The starting design is a helical minibinder of 84 residues that lays its second and fourth helices against a SAV-6107-like HEPN domain-containing protein from Nocardioidaceae.

Target sequence: MDPTREIVALTAALRALEAAIAPPRPGSSLGNWRWSVRQRLGGVREAVVNGAPAGSSDTPSAHTALRERGALLTRASDLADGVLDRADIEDVRTDLRRLMADASRYVRLLQDVAAESRAATAAG

Starting binder: MSELEKALKAAKNGDRKSHDRFFEKLNDAFDQAESSEEKREAKRAFRAMFRTAKTNPALRPMLDFMVKVNPKAAKLYKKLKKAE

Folding the sequences together gives this model.
């Protein structure tokens, strides 16, 4: 199974989220910032959910990717609530940057899964 | 038709940019309205969103989110729920 579609969709979603977490403009409503960030975080979750679970492959990269996928989905859900509820938006932005770093690592794991799949097909 | 009503009409078609635009305009309208006319326009647009969200599920998350982040929207929402 080739995760190329997930890699493209997740990379695009991460770029959109990165743009959205920029500090709220002066005079702009915090509620508008929270809405925008929540929508883009939802896009990241969607890209991961719509991707095929890597666990259908029996390689070290696939096993690691499956664990990381679950952790990402859990943390994205928790942060989506925090984007609405937490008063300290700098703390939320810090946690969102950490999530994005972890999601970028997950993209690299998906690239490894794809490479291992191509190597296995060529060998077989 | 007010700018808010035009923005709601665009958001009913469901694209993400039109949802963001409507949310921003309505949320700002509640916070920034000074004249009686501006306040009536914000309330009218919110009531229209409330009614539309009953049959358009794409608008429901926006309604729920605005109620949580804007106290004036929350107050009107409570009145509309009681009137049902």

The interface centres on the target's Trp35, surrounded by binder Phe23, Met62 and Phe65. Binder Asp20 hydrogen-bonds to that tryptophan and forms a salt bridge with target Arg40. Binder Glu24, Asn27 and Asp28 gather around target Asn32, while binder Lys68 and Val69 meet target Leu84 and Gly31, respectively. All structures and outcomes here are computed, and none has been tested experimentally. Each step mutates the template, the best binder so far.

## Step 1: Glu24→Leu

Glu24→Leu, in helix 2, is predicted to be helpful and enters the template. The glutamate rests against target Asn32; leucine keeps that contact and also reaches Trp35. A nonpolar side chain probably makes a better neighbour for the indole ring.

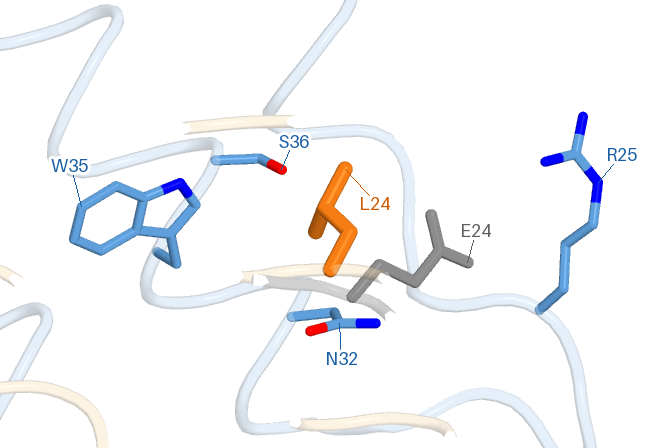
Glu24→Leu, with the old side chain gray, the new one orange, and target Arg25, Asn32, Trp35 and Ser36 blue. Throughout, dashed lines are the polar contacts of just the one model drawn; some don't hold up in repeat predictions, and the text doesn't count them.

## Step 2: Asp20→Phe

Asp20→Phe is predicted to be very harmful, so aspartate stays. The variant has no reliable placement on the target. Phenylalanine can supply neither the hydrogen bond to target Trp35 nor the salt bridge to Arg40, a likely cause.

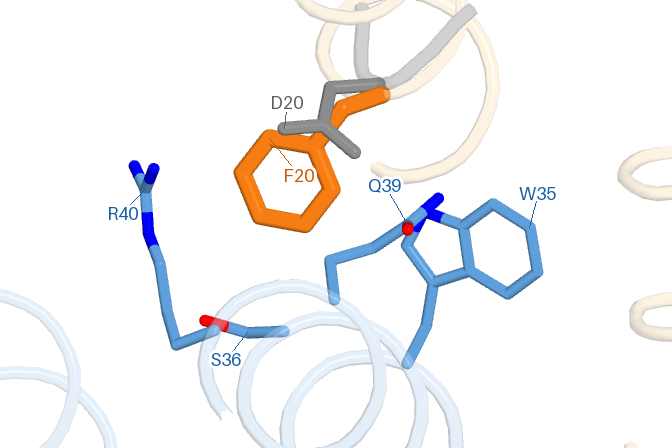
Asp20→Phe beside target Trp35, Ser36, Gln39 and Arg40.

## Step 3: Val69→Pro

The prediction for Val69→Pro is also severely harmful. Valine sits against target Gly31, where the absence of a side chain allows a close approach. Proline yields no trustworthy complex, perhaps because it lacks a backbone amide hydrogen and distorts helix 4.

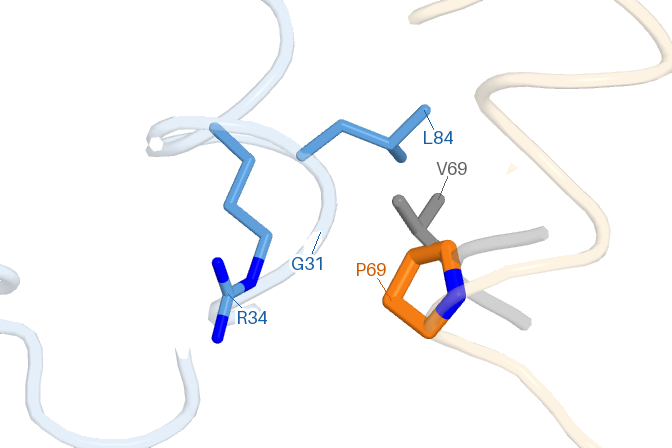
Val69→Pro, laid onto the earlier design's pose, with target Gly31, Arg34 and Leu84.

## Step 4: Phe23→Asp

Phe23→Asp is dropped, being predicted to do great harm. The phenyl ring lies against target Trp35, and with aspartate the docking becomes uncertain. Shrinking the side chain and bringing a charge into this nonpolar patch are both plausible costs.

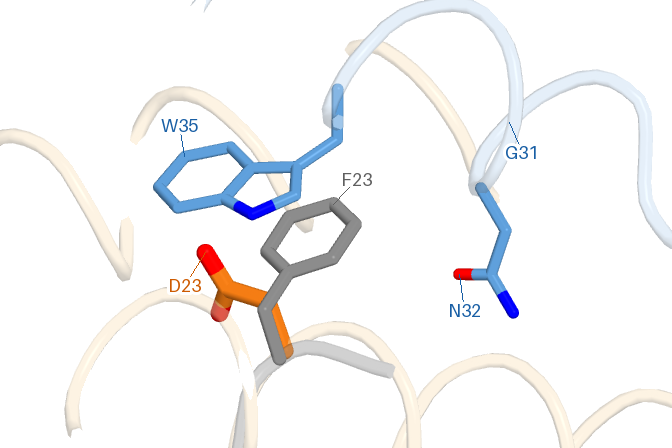
Phe23→Asp, superposed on the earlier design's pose, with target Gly31, Asn32 and Trp35.

## Step 5: Val69→Gln

Val69→Gln is predicted to be very harmful, leaving the template unchanged. No dependable pose emerges, although glutamine is comfortable in helices. Taken with proline, this suggests that the spot opposite target Gly31 needs a compact nonpolar group as well as an intact helix.

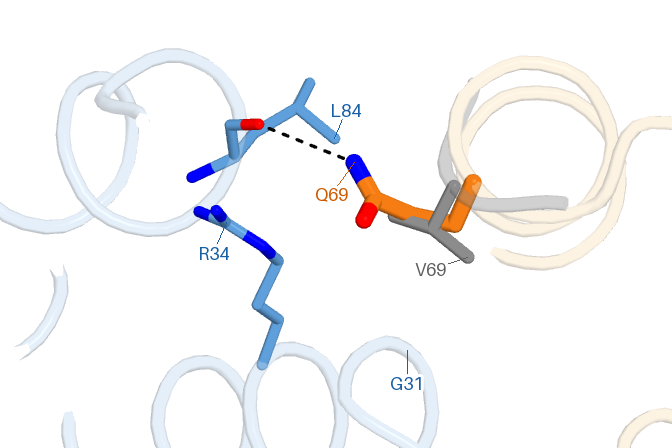
Val69→Gln near target Gly31, Arg34 and Leu84.

## Step 6: Phe65→Trp

Phe65→Trp, in helix 4, comes out as strongly harmful in the prediction and is discarded. Phenylalanine nestles among target Arg34, Trp35, Arg38 and Leu84. The larger ring may not fit there, though the variant's placement is too uncertain to show a clash.

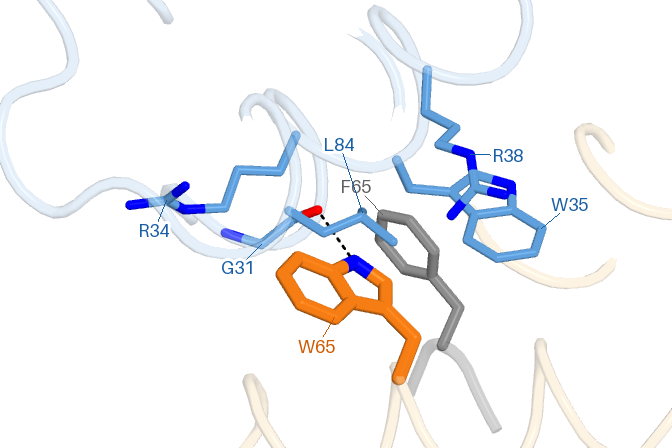
Phe65→Trp among target Gly31, Arg34, Trp35, Arg38 and Leu84.

## Step 7: Leu24→Phe

Leu24→Phe is predicted to help, and the template adopts it. The ring touches target Asn32 and Trp35, as leucine does. Elsewhere, binder Arg16 loses a salt bridge to target Glu46, binder Asp31 loses a hydrogen bond to target Ser29, and binder Asn27 sits less snugly on target Asn32. The contacts alone do not explain the gain; a broader, flatter side chain may simply fit better.

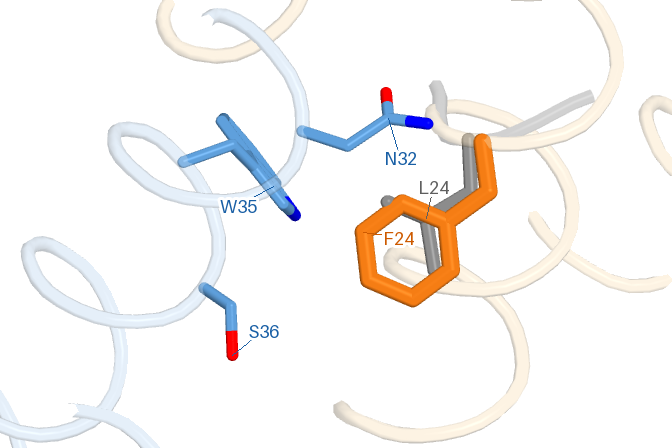
Leu24→Phe with target Asn32, Trp35 and Ser36.

## Step 8: Asn27→Thr

Asn27→Thr is predicted to be highly harmful and is not kept. From helix 2, asparagine hydrogen-bonds to the target's Asn32 and its loop residue Ser29. Threonine gives no convincing pose; its shorter, branched side chain probably cannot span these partners.

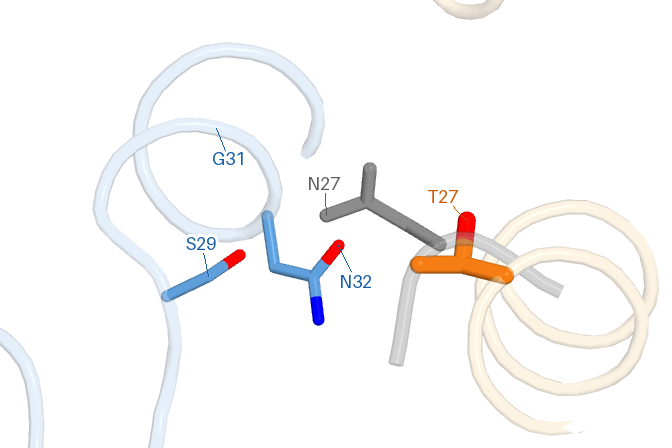
Asn27→Thr opposite target Ser29, Gly31 and Asn32.

## Step 9: Positions 16, 24, 27 and 65

Together, Arg16→Met, Phe24→Asp, Asn27→Leu and Phe65→Val are predicted to be very harmful, and none is retained. Methionine removes a positive charge near target Arg40, but the set also strips aromatic rings from around target Trp35 and removes the amide serving Ser29 and Asn32. The binder cannot be placed reliably, and no single mutation can be blamed.

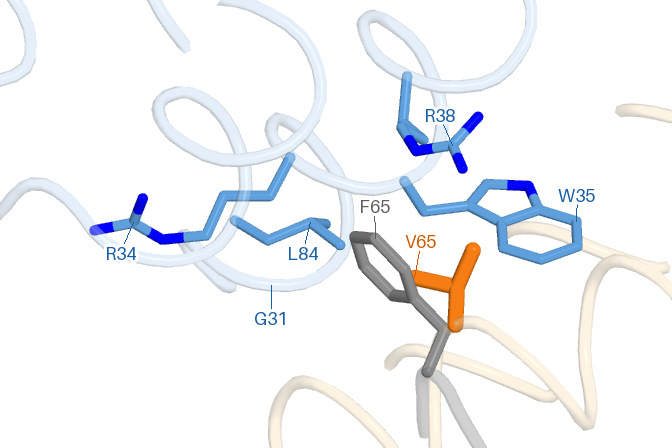
Phe65→Val with target Gly31, Arg34, Trp35, Arg38 and Leu84.

## Step 10: Positions 16, 23, 24 and 61

Severe harm is predicted for the combination of Arg16→Tyr, Phe23→Tyr, Phe24→Ile and Pro61→Ala, so the template stands. Binder Phe23 and Phe24 both lean on target Trp35, Pro61 grazes it, and Arg16 lies near target Arg40. Reshaping so much around the tryptophan may explain why no credible pose results, but the effects cannot be separated.

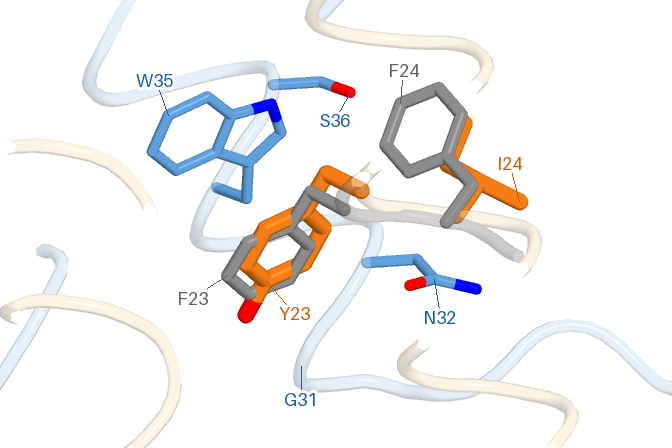
Phe24→Ile and Phe23→Tyr with target Gly31, Asn32, Trp35 and Ser36.

## Step 11: Asn27→Ser

Asn27→Ser is predicted to be very harmful and is set aside. As with threonine, the docking is unresolved. Serine is unbranched, so the shared problem is probably that a short hydroxyl side chain cannot reproduce the amide's bonds to target Ser29 and Asn32.

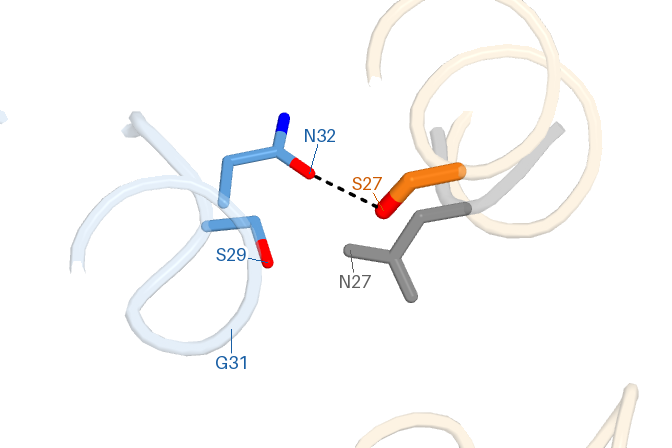
Asn27→Ser near target Ser29, Gly31 and Asn32.

## Step 12: Positions 16, 49, 63 and 68

Arg16→Gln, Met49→Leu, Leu63→Ala and Lys68→Arg are jointly predicted to be helpful, and all join the template. Gln16 removes the like charge near target Arg40 and settles against target Gln39. Arg68 keeps lysine's contact with target Leu84 and adds a salt bridge to Asp85. Binder positions 49 and 63 make no lasting target contact before or after. Better charge matching is a reasonable explanation, though no mutation is isolated.

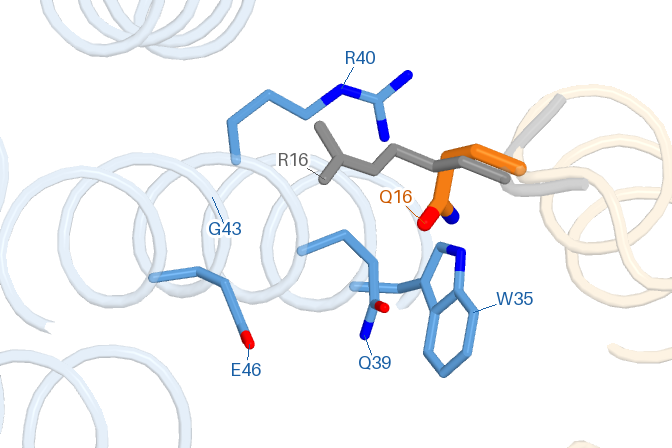
Arg16→Gln with target Trp35, Gln39, Arg40, Gly43 and Glu46.

## Step 13: Asp20→Gln

Asp20→Gln is rejected as strongly harmful in the prediction. Glutamine still hydrogen-bonds to target Trp35 and even lies against it, but the salt bridge to Arg40 disappears. Binder Gln16 also leaves target Gln39, and binder Asn27 loses its bond to target Ser29. Hydrogen bonding apparently cannot stand in for the negative charge.

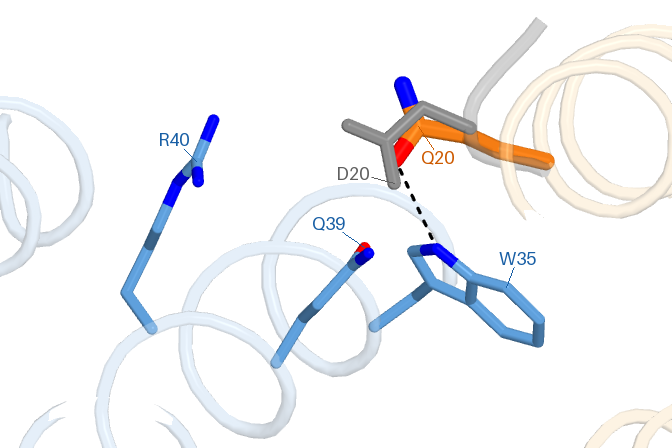
Asp20→Gln beside target Trp35, Gln39 and Arg40.

## Step 14: Phe23→Tyr

On its own, Phe23→Tyr is predicted to be harmful, so phenylalanine remains. The ring still meets target Trp35, but binder Val69 loses touch with target Gly31. The added hydroxyl may nudge the surfaces apart.

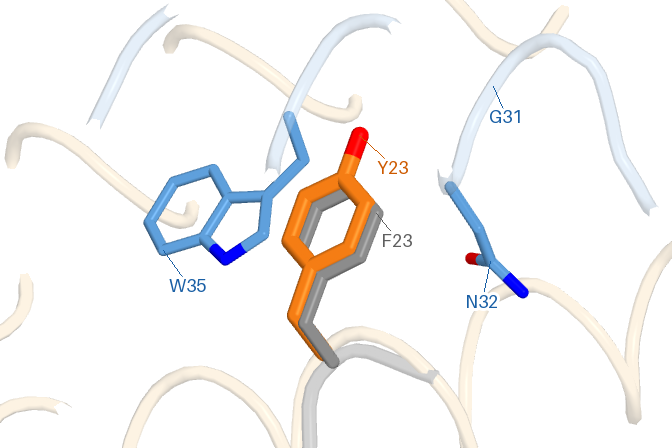
Phe23→Tyr with target Gly31, Asn32 and Trp35.

## Step 15: His19→Phe

His19→Phe, in helix 2, is likewise predicted to do harm and is left out. Either side chain only brushes target Trp35, so the extra hydrophobicity buys no new contact. The contacts do not reveal why the design fares worse.

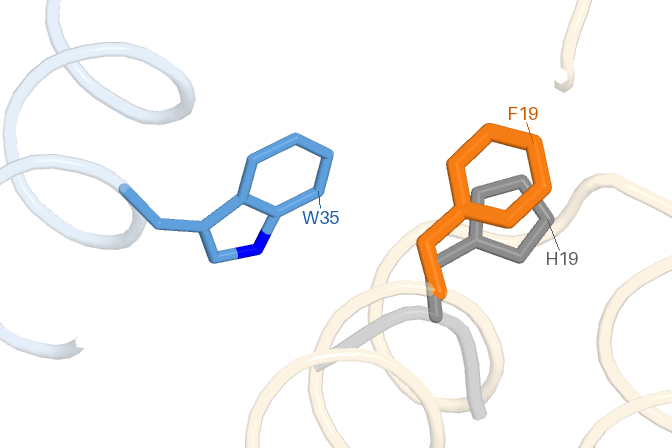
His19→Phe near target Trp35.

## Step 16: Asp20→Leu

For Asp20→Leu the predicted effect is very harmful, and aspartate is retained. Leucine has a similar branched shape but no polar group for target Trp35 or Arg40, and the pose becomes unreliable. Like phenylalanine and glutamine it is neutral, again pointing to the charge.

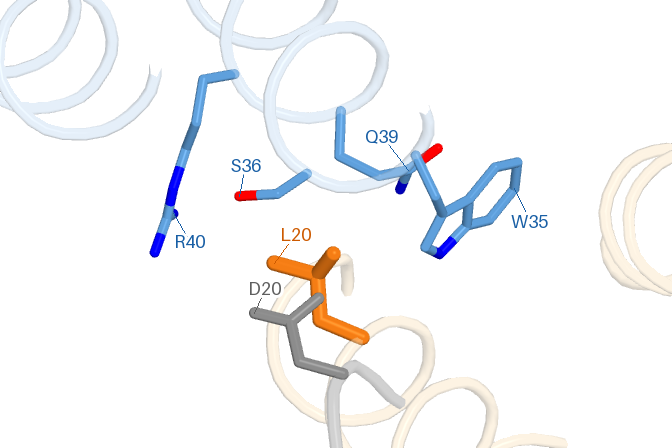
Asp20→Leu with target Trp35, Ser36, Gln39 and Arg40.

## Step 17: Pro61→Asp

Pro61→Asp is predicted to be helpful and is carried forward. Where proline merely skims target Trp35, aspartate forms a salt bridge from helix 4 to target Arg38. Binder Gln16 also gains a hydrogen bond to target Gln39. Another carboxylate seems to suit this arginine-rich face.

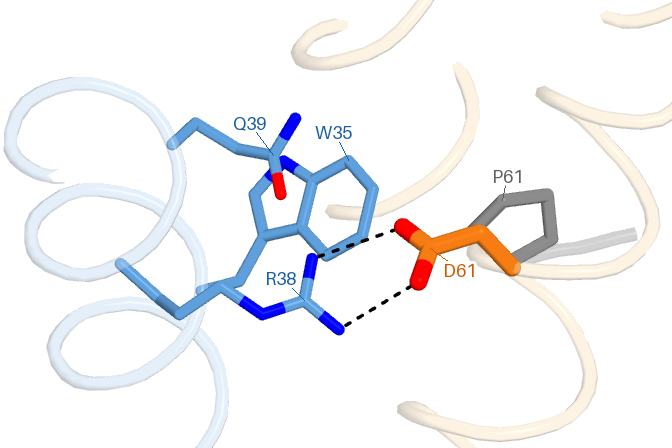
Pro61→Asp with target Trp35, Arg38 and Gln39.

## Step 18: Phe23→Met

Phe23→Met is predicted to be harmless but no real improvement, so the template keeps phenylalanine. Methionine preserves the contact with target Trp35, while shifts elsewhere appear to cancel. Binder Phe24 and Asn27 pick up target Ser36 and Gly31, respectively, and binder Asp31 replaces Asn27 in bonding to target Ser29. Binder Phe65 loses target Arg38, and binder Val69 loses target Gly31.

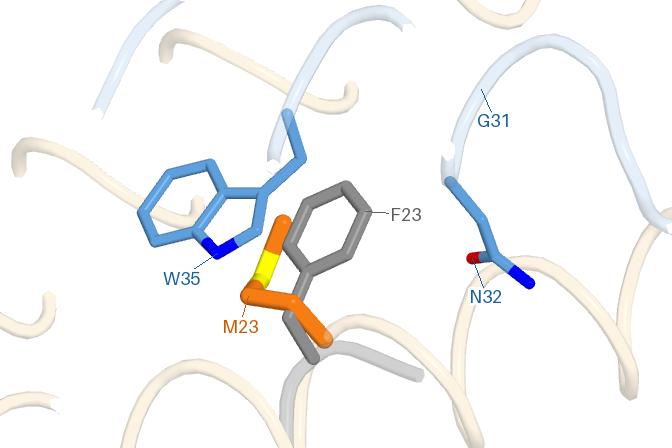
Phe23→Met beside target Gly31, Asn32 and Trp35.

## The final design

The best design is the template from step 17, with a confidently predicted interface that is computed to be far better than the starting one. It carries Arg16→Gln, Glu24→Phe, Met49→Leu, Pro61→Asp, Leu63→Ala and Lys68→Arg.

Final binder: MSELEKALKAAKNGDQKSHDRFFFKLNDAFDQAESSEEKREAKRAFRALFRTAKTNPALRDMADFMVRVNPKAAKLYKKLKKAE

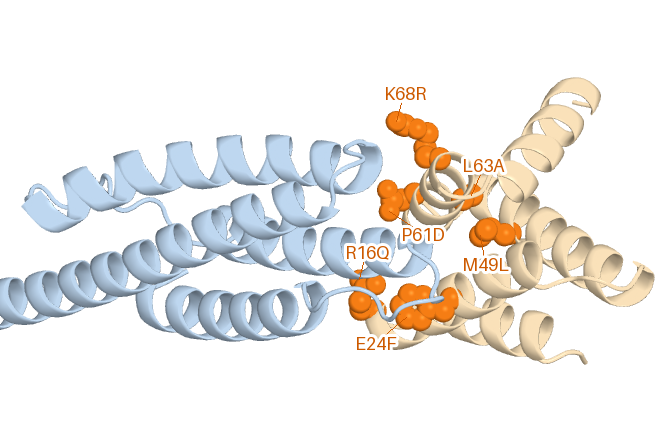
The final complex, with the target pale blue, the binder pale orange, and side chains that differ from the start as orange spheres.

## What this target wants

The predictions favor a nonpolar collar around target Trp35, built from binder Phe23, Phe24, Met62 and Phe65, with a compact Val69 against target Gly31. Position 24 prefers phenylalanine to leucine, and leucine to glutamate; position 23 accepts phenylalanine or methionine.

Around that collar they favor matched polar partners: binder Asp20 for target Arg40 and Trp35, binder Asp61 for target Arg38, and binder Asn27 for target Ser29 and Asn32. Binder Gln16 and Arg68, facing target Gln39 and Asp85, are supported only as part of a group.

They argue against neutralizing binder position 20, shortening 27, putting aspartate or tyrosine at 23, enlarging 65 to tryptophan, or placing proline or glutamine at 69. Added hydrophobicity is not favored everywhere, as phenylalanine at 19 shows.